User: The target is Primosomal replication protein N from Riesia, or possibly one domain of it: MNFNKLVLSGIVHKFIFSKTSPSEIPHYYFLLRHFSKQEEAMLQRNVWCNIMIIASGKKFKRKIEKIHIGSKIIVYGFLNSNYNHNGLQNLVLHAKLIKLINFSGENKSDSSRSS

The starting minibinder is: MSREERVRRLLDFFEEEGGMSLEEMLDALEDVKVIYRLVLQGHADWEDILEILEDGFPEEAAERLARELLRYPDARSQLEFVEAAFEEALRRAQ

The two are predicted to dock like this:
């Protein structure tokens, strides 16, 4: 068995671009900034990372339209490596699922009322 | 029918009608388990479960699994069924 499955939450740092492949599949690229506190060997560690997200497929169009810089999201998917012309390896998270985390109510007043 | 028998019949269906190998079953079922854990944390819902089923399973297999899951009243019991299916697939792969 070979599992490559990653759940990561964070804040959208920037949108880099969208691109349609020759097969007419849209690809959406953005940077996710993560911060958390993790327990390792009975010690608490602060963890920060930035990772490129690739969301491929028409199913992501509506989700990406709702996401902006500063959005809190959960991404589920798998890791892959890309190499640039300089030979530097970049890790990319290929999304299978993107969920917007939006707990309205922090600094919000009554605007969340609905029928 | 017991949950264990429903699980065995489901995996037989995945193989025979879905054309899935045990490795494919394990990979797709793990996806479902992860999304159910997000559901239990309040970060996902049934629509996300349906989406991950359609991503990882052939159409007939996704529909059959969705039907089996809806026999249970809540996300916890649905996850328990998925976990049972994963463990049986793992047993068959060993």
């Amino acid at each position: 068995m070979n599992f490559n499955k990653l759940v990561l939450s964070g804040i959208v740092h920037k949108f880099i671009f969208s691109k349609t492949s020759p097969s007419e599949i849209p690809h959406y690229y953005f940077l996710l900034r993560h911060f958390s506190k993790q327990e390792e060997a009975m010690l608490q560690r602060n963890v920060w990372c930035n990772i490129m997200i690739i969301a491929s497929g028409k199913k992501f169009k509506r989700k990406i339209e709702k996401i902006h810089i500063g959005s809190k999201i959960i991404v589920y998917g798998f890791l892959n490596s890309n190499y640039n012309h300089n030979g530097l390896q970049n890790l990319v998270l290929h999304a299978k699922l993107i969920k917007l985390i939006n707990f309205s109510g922090e600094n919000k007043s009554d605007s969340s009322r609905s029928s | 029918m017991s949950r264990e028998e429903r699980v065995r019949r489901l995996l037989d269906f995945f193989e025979e009608e879905g054309g899935m190998s045990l490795e494919e079953m394990l990979d797709a079922l793990e996806d479902v388990k992860v999304i159910y854990r997000l559901v239990l944390q309040g970060h996902a819902d049934w629509e996300d479960i349906l989406e991950i089923l359609e991503d990882g399973f052939p159409e007939e297999a996704a529909e059959r699994l969705a039907r089996e899951l809806l026999r249970y009243p809540d996300a916890r019991s649905q996850l328990e069924f998925v976990e049972a299916a994963f463990e049986e697939a793992l047993r068959r792969a060993q």

Where do they meet?

Advisor: The site combines the target's N-terminal loop (Met1 to Lys5), strands carrying Val7, Ile74, Tyr76, Lys96, Leu97 and Lys99, and helical Lys59 and Lys63. The binder faces it mainly with helices 2 and 3, pairing acidic side chains with lysines and packing against Tyr76, while helix 5 reaches Met1 and Phe3. All structures and binding outcomes here are computed estimates, and none has been measured.

User: Does alanine in place of the binder's Glu80 strengthen its hold on the target?

Advisor: No, predicted binding stays roughly where it was. Neither side chain makes steady contact with the target from this spot on helix 5. The starting design remains the running best.

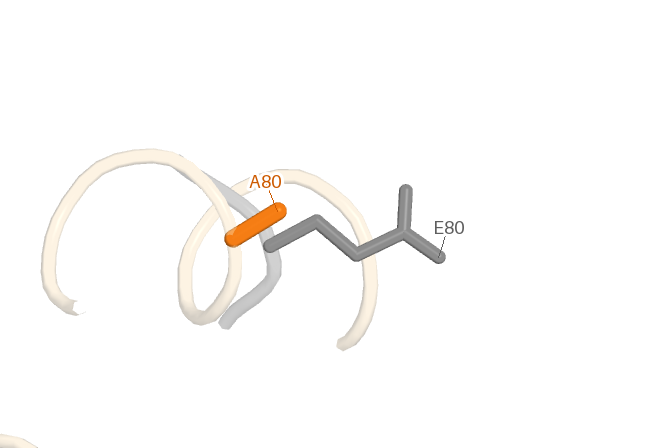
Alanine in place of Glu80, with the old side chain gray and the new one orange; target residues, blue in these close-ups, are too distant to appear. Only one of the repeated predictions is pictured each time, with dashes for its possible hydrogen bonds; only those that persist from model to model count as bonds in the text.

User: Would proline in place of Leu90 tighten or loosen the grip?

Advisor: Neither, according to the prediction. Leucine on helix 5 rests against the target's Met1, whereas proline has no lasting contact, so that packing seems dispensable. Leu90 stays.

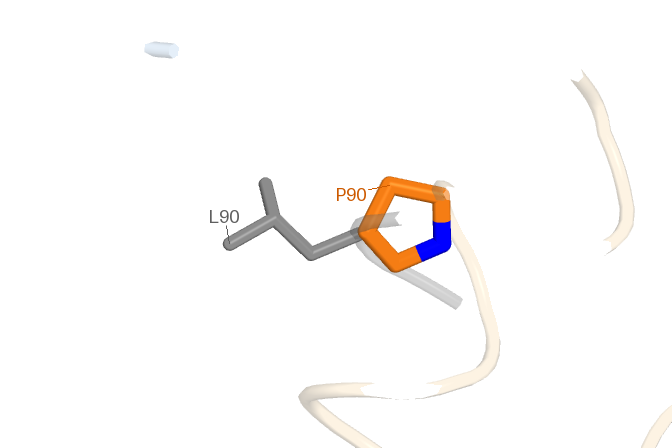
Proline in place of Leu90, with the old binder laid onto the new pose and no target residue near enough to draw.

User: Would aspartate in place of Glu51 likely compromise the hold?

Advisor: Unlikely; the modelled hold stays about the same. Glutamate on helix 3 forms a salt bridge with the target's Lys63, while the shorter aspartate only grazes Lys59. That bridge appears to add little, and the running best is unchanged.

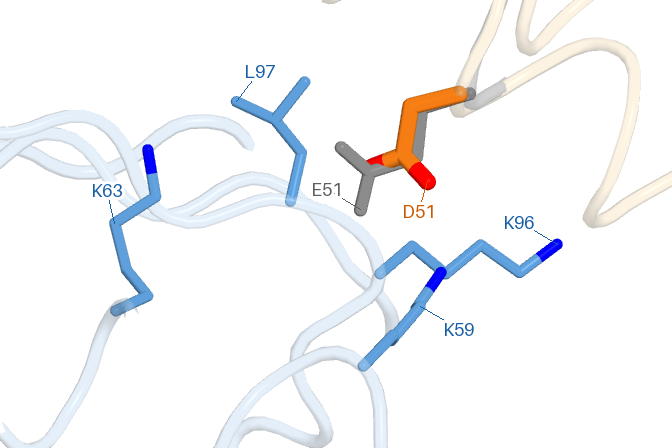
Aspartate in place of Glu51, near target Lys59, Lys63, Lys96 and Leu97.

User: Do isoleucine in place of Leu26, glutamate in place of Asp31 and leucine in place of Ile52 together strengthen binding?

Advisor: No, predicted binding gets far weaker, and the candidate is dropped. Originally, Leu26 on helix 2 lies against the target's Met1, and Ile52 on helix 3 against Tyr76. Asp31, also on helix 2, bridges target Lys5 and Lys96 and hydrogen-bonds to Tyr76. The candidate has no reliable docked arrangement, and no single substitution can be blamed.

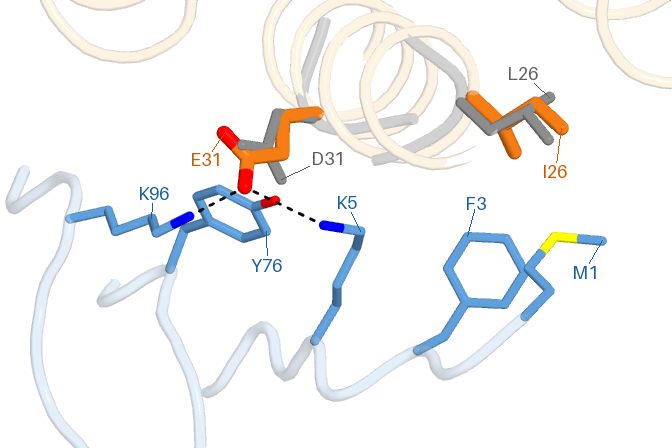
Glutamate in place of Asp31 and isoleucine in place of Leu26, with target Met1, Phe3, Lys5, Tyr76 and Lys96.

User: Would threonine in place of Leu38 tighten or loosen the grip?

Advisor: Loosen it greatly, the prediction says, so leucine stays. Leu38 on helix 2 only brushes the target's Val7 and Ile74, yet with threonine the binder cannot be placed confidently. Such light contacts hardly explain the loss; a smaller, more polar side chain may disturb the binder's own packing.

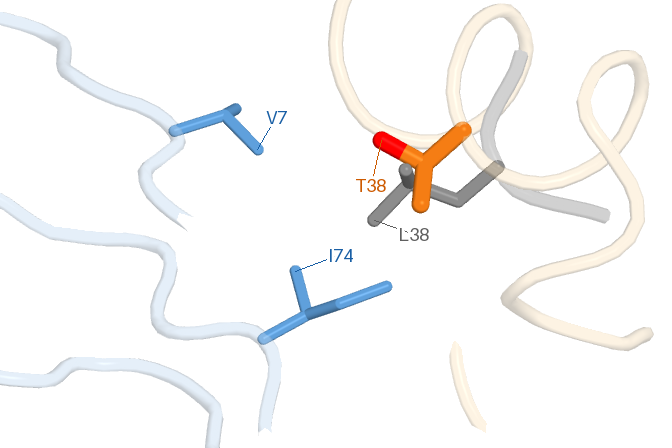
Threonine in place of Leu38, beside target Val7 and Ile74.

User: Would glycine in place of Leu26, glutamine in place of Asp27 and isoleucine in place of Val34 likely compromise the hold?

Advisor: Unlikely; the hold is predicted to tighten, making this the running best. All three sit on helix 2. Glycine gives up most of the packing on the target's Met1. Glutamine trades aspartate's salt bridge with target Lys5 for a hydrogen bond, keeps the backbone bond to that residue, and adds a hydrogen bond to Asn2's backbone and packing on Phe3. Isoleucine, larger than valine, reaches Lys5 as well as Tyr76. The binder's Leu90 also gains contact with Phe3. Broader coverage of the N-terminal loop may help, but the credit belongs to the group.

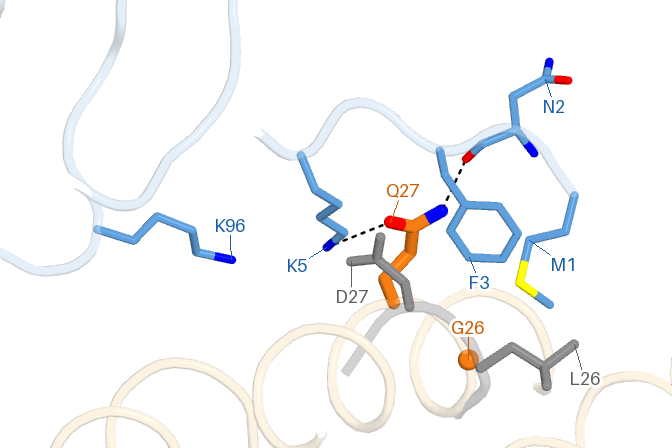
Glutamine in place of Asp27 and glycine in place of Leu26, with target Met1, Asn2, Phe3, Lys5 and Lys96.

User: Does histidine in place of Leu38 strengthen binding?

Advisor: No, computed binding gets much weaker, and leucine is kept. Both side chains just skim the target's Val7. Elsewhere, the binder's Asp31 gains packing on Lys5, but its His43 leaves Ile74 and its Leu90 leaves Phe3. As with threonine, a more polar, differently shaped residue seems to fit poorly here.

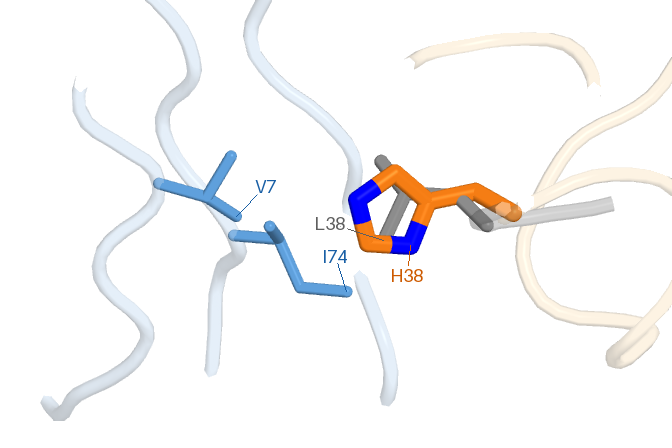
Histidine in place of Leu38, beside target Val7 and Ile74.

User: Would valine in place of Glu23, isoleucine in place of Leu38 and asparagine in place of Asp45 tighten or loosen the grip?

Advisor: Loosen it sharply in the model, so none is kept. Position 23 on helix 2 remains marginal, and isoleucine actually packs more fully on the target's Val7 and Ile74. However, neutral asparagine loses the salt bridge from loop residue Asp45 to target Lys99, and the binder's Asp55 loses its bridge to Lys96. Either the lost charge pairs or the altered shape at 38 could be responsible.

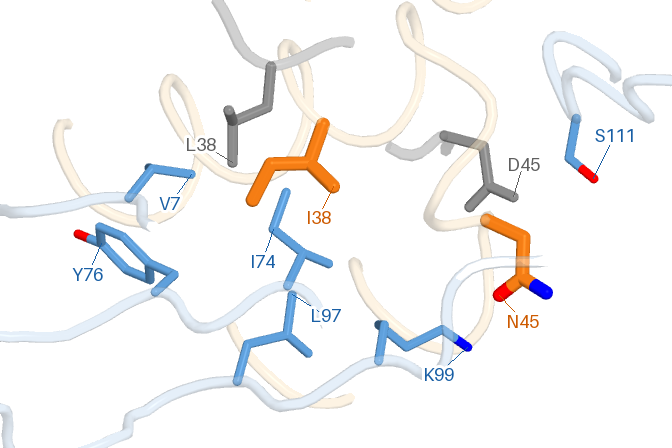
Isoleucine in place of Leu38 and asparagine in place of Asp45, with target residues including Val7, Ile74 and Lys99.

User: Would leucine in place of Ile34 likely compromise the hold?

Advisor: Yes, the predicted hold weakens, so isoleucine stays. Both lie against the target's Lys5 and Tyr76, leaving the difference unexplained by contacts. Isoleucine branches closer to the backbone, which may give a snugger fit.

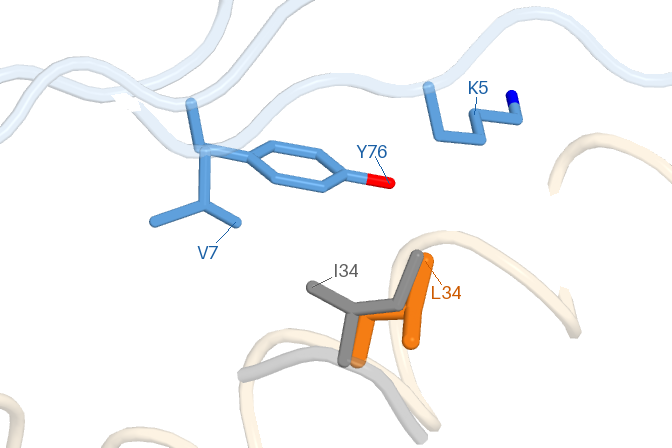
Leucine in place of Ile34, with target Lys5, Val7 and Tyr76.

User: Does leucine in place of Ala44 strengthen binding?

Advisor: Yes, it strengthens predicted binding and joins the running best. From the loop between helices 2 and 3, alanine scarcely reaches the target's Lys99, while leucine packs against it. Lysine's charged tip sits on a long hydrocarbon stem, which plausibly suits a nonpolar neighbour. The binder's Leu38 also settles onto Val7, although its His43 and Leu90 lose their packing on Ile74 and Phe3, respectively.

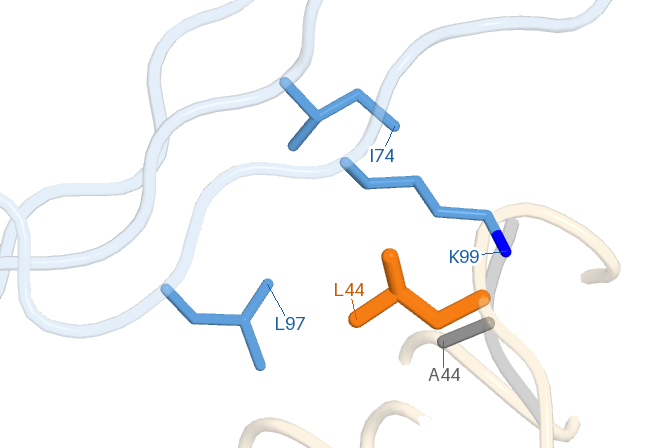
Leucine in place of Ala44, with target Ile74, Leu97 and Lys99.

User: Would glutamate in place of both Gln27 and Asp31, with tyrosine in place of Phe86, tighten or loosen the grip?

Advisor: The grip is expected to loosen greatly, and the candidate is set aside. Position 27 loses its hydrogen bonds to the target's Asn2 and Lys5. Glu31 still bridges Lys5 and Lys96 but no longer engages Tyr76. On helix 5, Tyr86 lacks phenylalanine's contact with target Phe3, and Leu90 comes off Met1. These losses cannot be weighed separately.

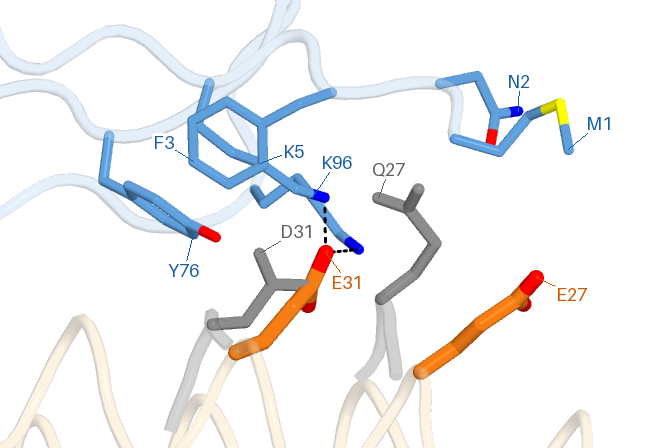
Glutamate in place of Asp31 and Gln27, with target Met1, Asn2, Phe3, Lys5, Tyr76 and Lys96.

User: Would asparagine in place of Asp31 likely compromise the hold?

Advisor: Yes, severely in the prediction, so aspartate stays. Asp31 links the target's Lys5, Tyr76 and Lys96, whereas with asparagine no dependable pose emerges. The two are similar in size, which suggests that the negative charge between those lysines is crucial.

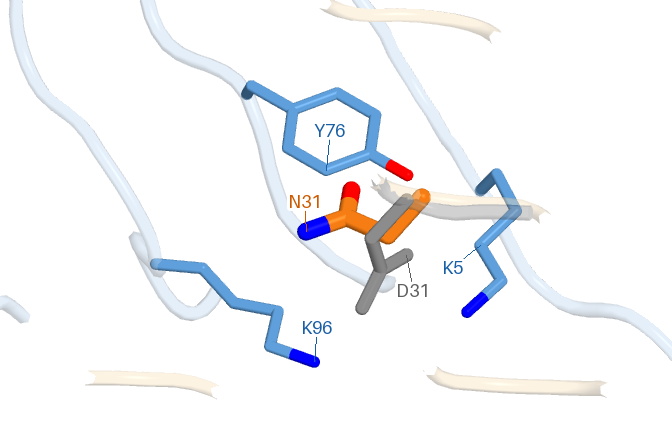
Asparagine in place of Asp31, laid onto the earlier design's pose, with target Lys5, Tyr76 and Lys96.

User: Does leucine in place of Glu30 strengthen binding?

Advisor: Yes, modelled binding improves, and this becomes the running best. On helix 2, both residues pack against the target's Phe3 and Lys5, and glutamate makes no salt bridge there. Leucine probably suits the aromatic ring and lysine stem better, avoiding the cost of shielding a charge from water. The gain comes despite the binder's Gln27 losing its backbone hydrogen bond to Lys5.

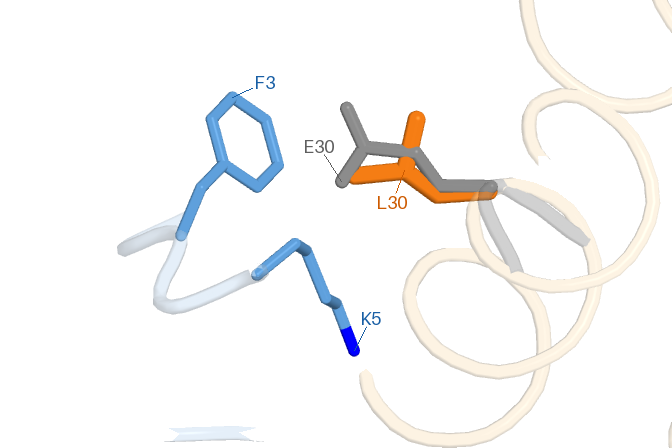
Leucine in place of Glu30, against target Phe3 and Lys5.

User: Would glutamate in place of Asp31, on its own, tighten or loosen the grip?

Advisor: Loosen it, by the computed result, so aspartate is retained. Glutamate keeps the salt bridges to the target's Lys5 and Lys96 and the hydrogen bond to Tyr76. It even adds packing on Lys5, while the binder's Gln27 picks up Phe3. The contacts do not account for the decline, though the longer side chain may fit less comfortably.

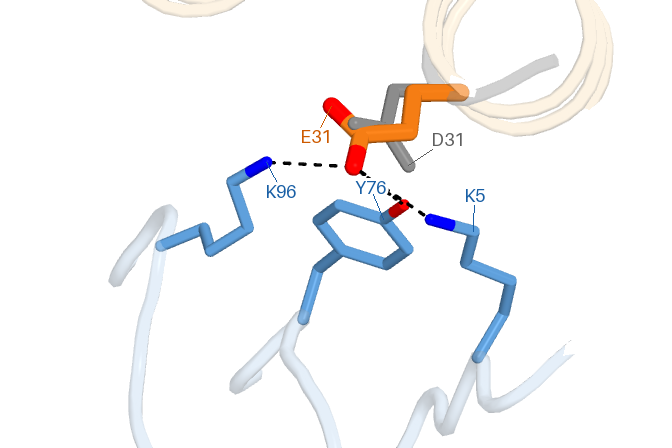
Glutamate in place of Asp31, among target Lys5, Tyr76 and Lys96.

User: Would glutamine in place of Asp45, arginine in place of Glu51 and arginine in place of Leu90 likely compromise the hold?

Advisor: Yes, a weaker hold is predicted, and the running best stands. Gln45 replaces the salt bridge to the target's Lys99 with a hydrogen bond and packing. Arg51 loses the bridge to Lys63, and Arg90 only brushes Met1 and Phe3. Together they make the binder more positive, which probably suits this lysine-rich surface poorly.

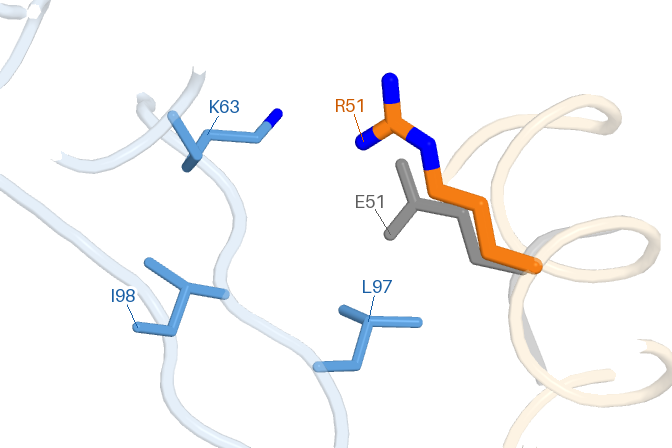
Arginine in place of Glu51, near target Lys63, Leu97 and Ile98.

User: Does aspartate in place of Glu23 strengthen binding?

Advisor: No, predicted binding is about the same. Glutamate grazes the target's Met1 and Asn2, and aspartate only Met1, so this position seems peripheral. Glu23 stays.

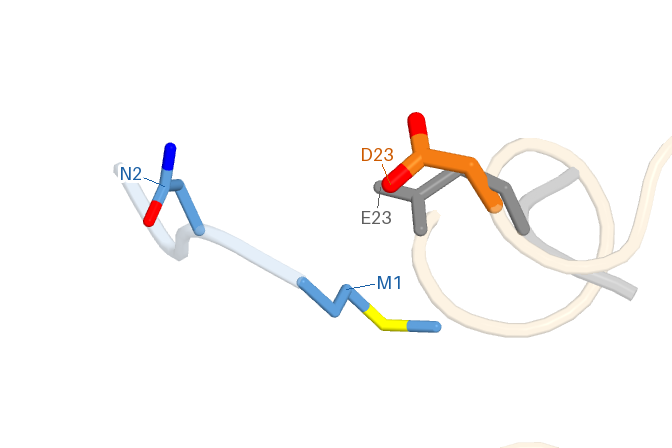
Aspartate in place of Glu23, near target Met1 and Asn2.

User: Which design is best overall?

Advisor: The one carrying Gly26, Gln27, Leu30, Ile34 and Leu44, which has a confidently modelled interface and is predicted to bind far better than the start.

Its sequence is: MSREERVRRLLDFFEEEGGMSLEEMGQALLDVKIIYRLVLQGHLDWEDILEILEDGFPEEAAERLARELLRYPDARSQLEFVEAAFEEALRRAQ

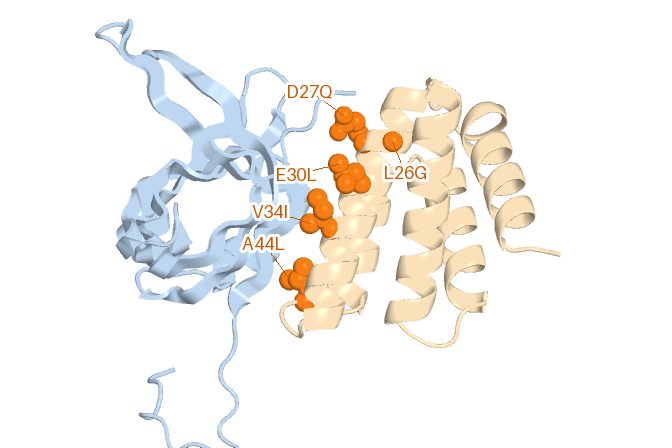
The final complex, with the target pale blue, the binder pale orange and side chains that differ from the start as orange spheres.

User: What does this target want from a binder?

Advisor: The predictions favor acidic groups for its lysine tips and nonpolar side chains for their stems and the nearby aromatic rings. At the centre is the binder's Asp31, short and negative, linking target Lys5, Tyr76 and Lys96. Around it, they favor Leu30 against Phe3 and Lys5, Ile34 against Lys5 and Tyr76, Leu38 beside Val7, and Leu44 along Lys99.

The binder's Gln27 hydrogen-bonds to the N-terminal loop, Ile35 and Ile52 cover Tyr76, Phe86 meets Phe3, and Asp45, Asp48 and Asp55 pair with lysines, though none of these is tested alone. Binder positions 23, 51, 80 and 90 tolerate the single substitutions tried.

The predictions argue against neutralizing or lengthening Asp31, putting a polar residue at 38 or leucine at 34, and, less certainly, making the binding face more positive.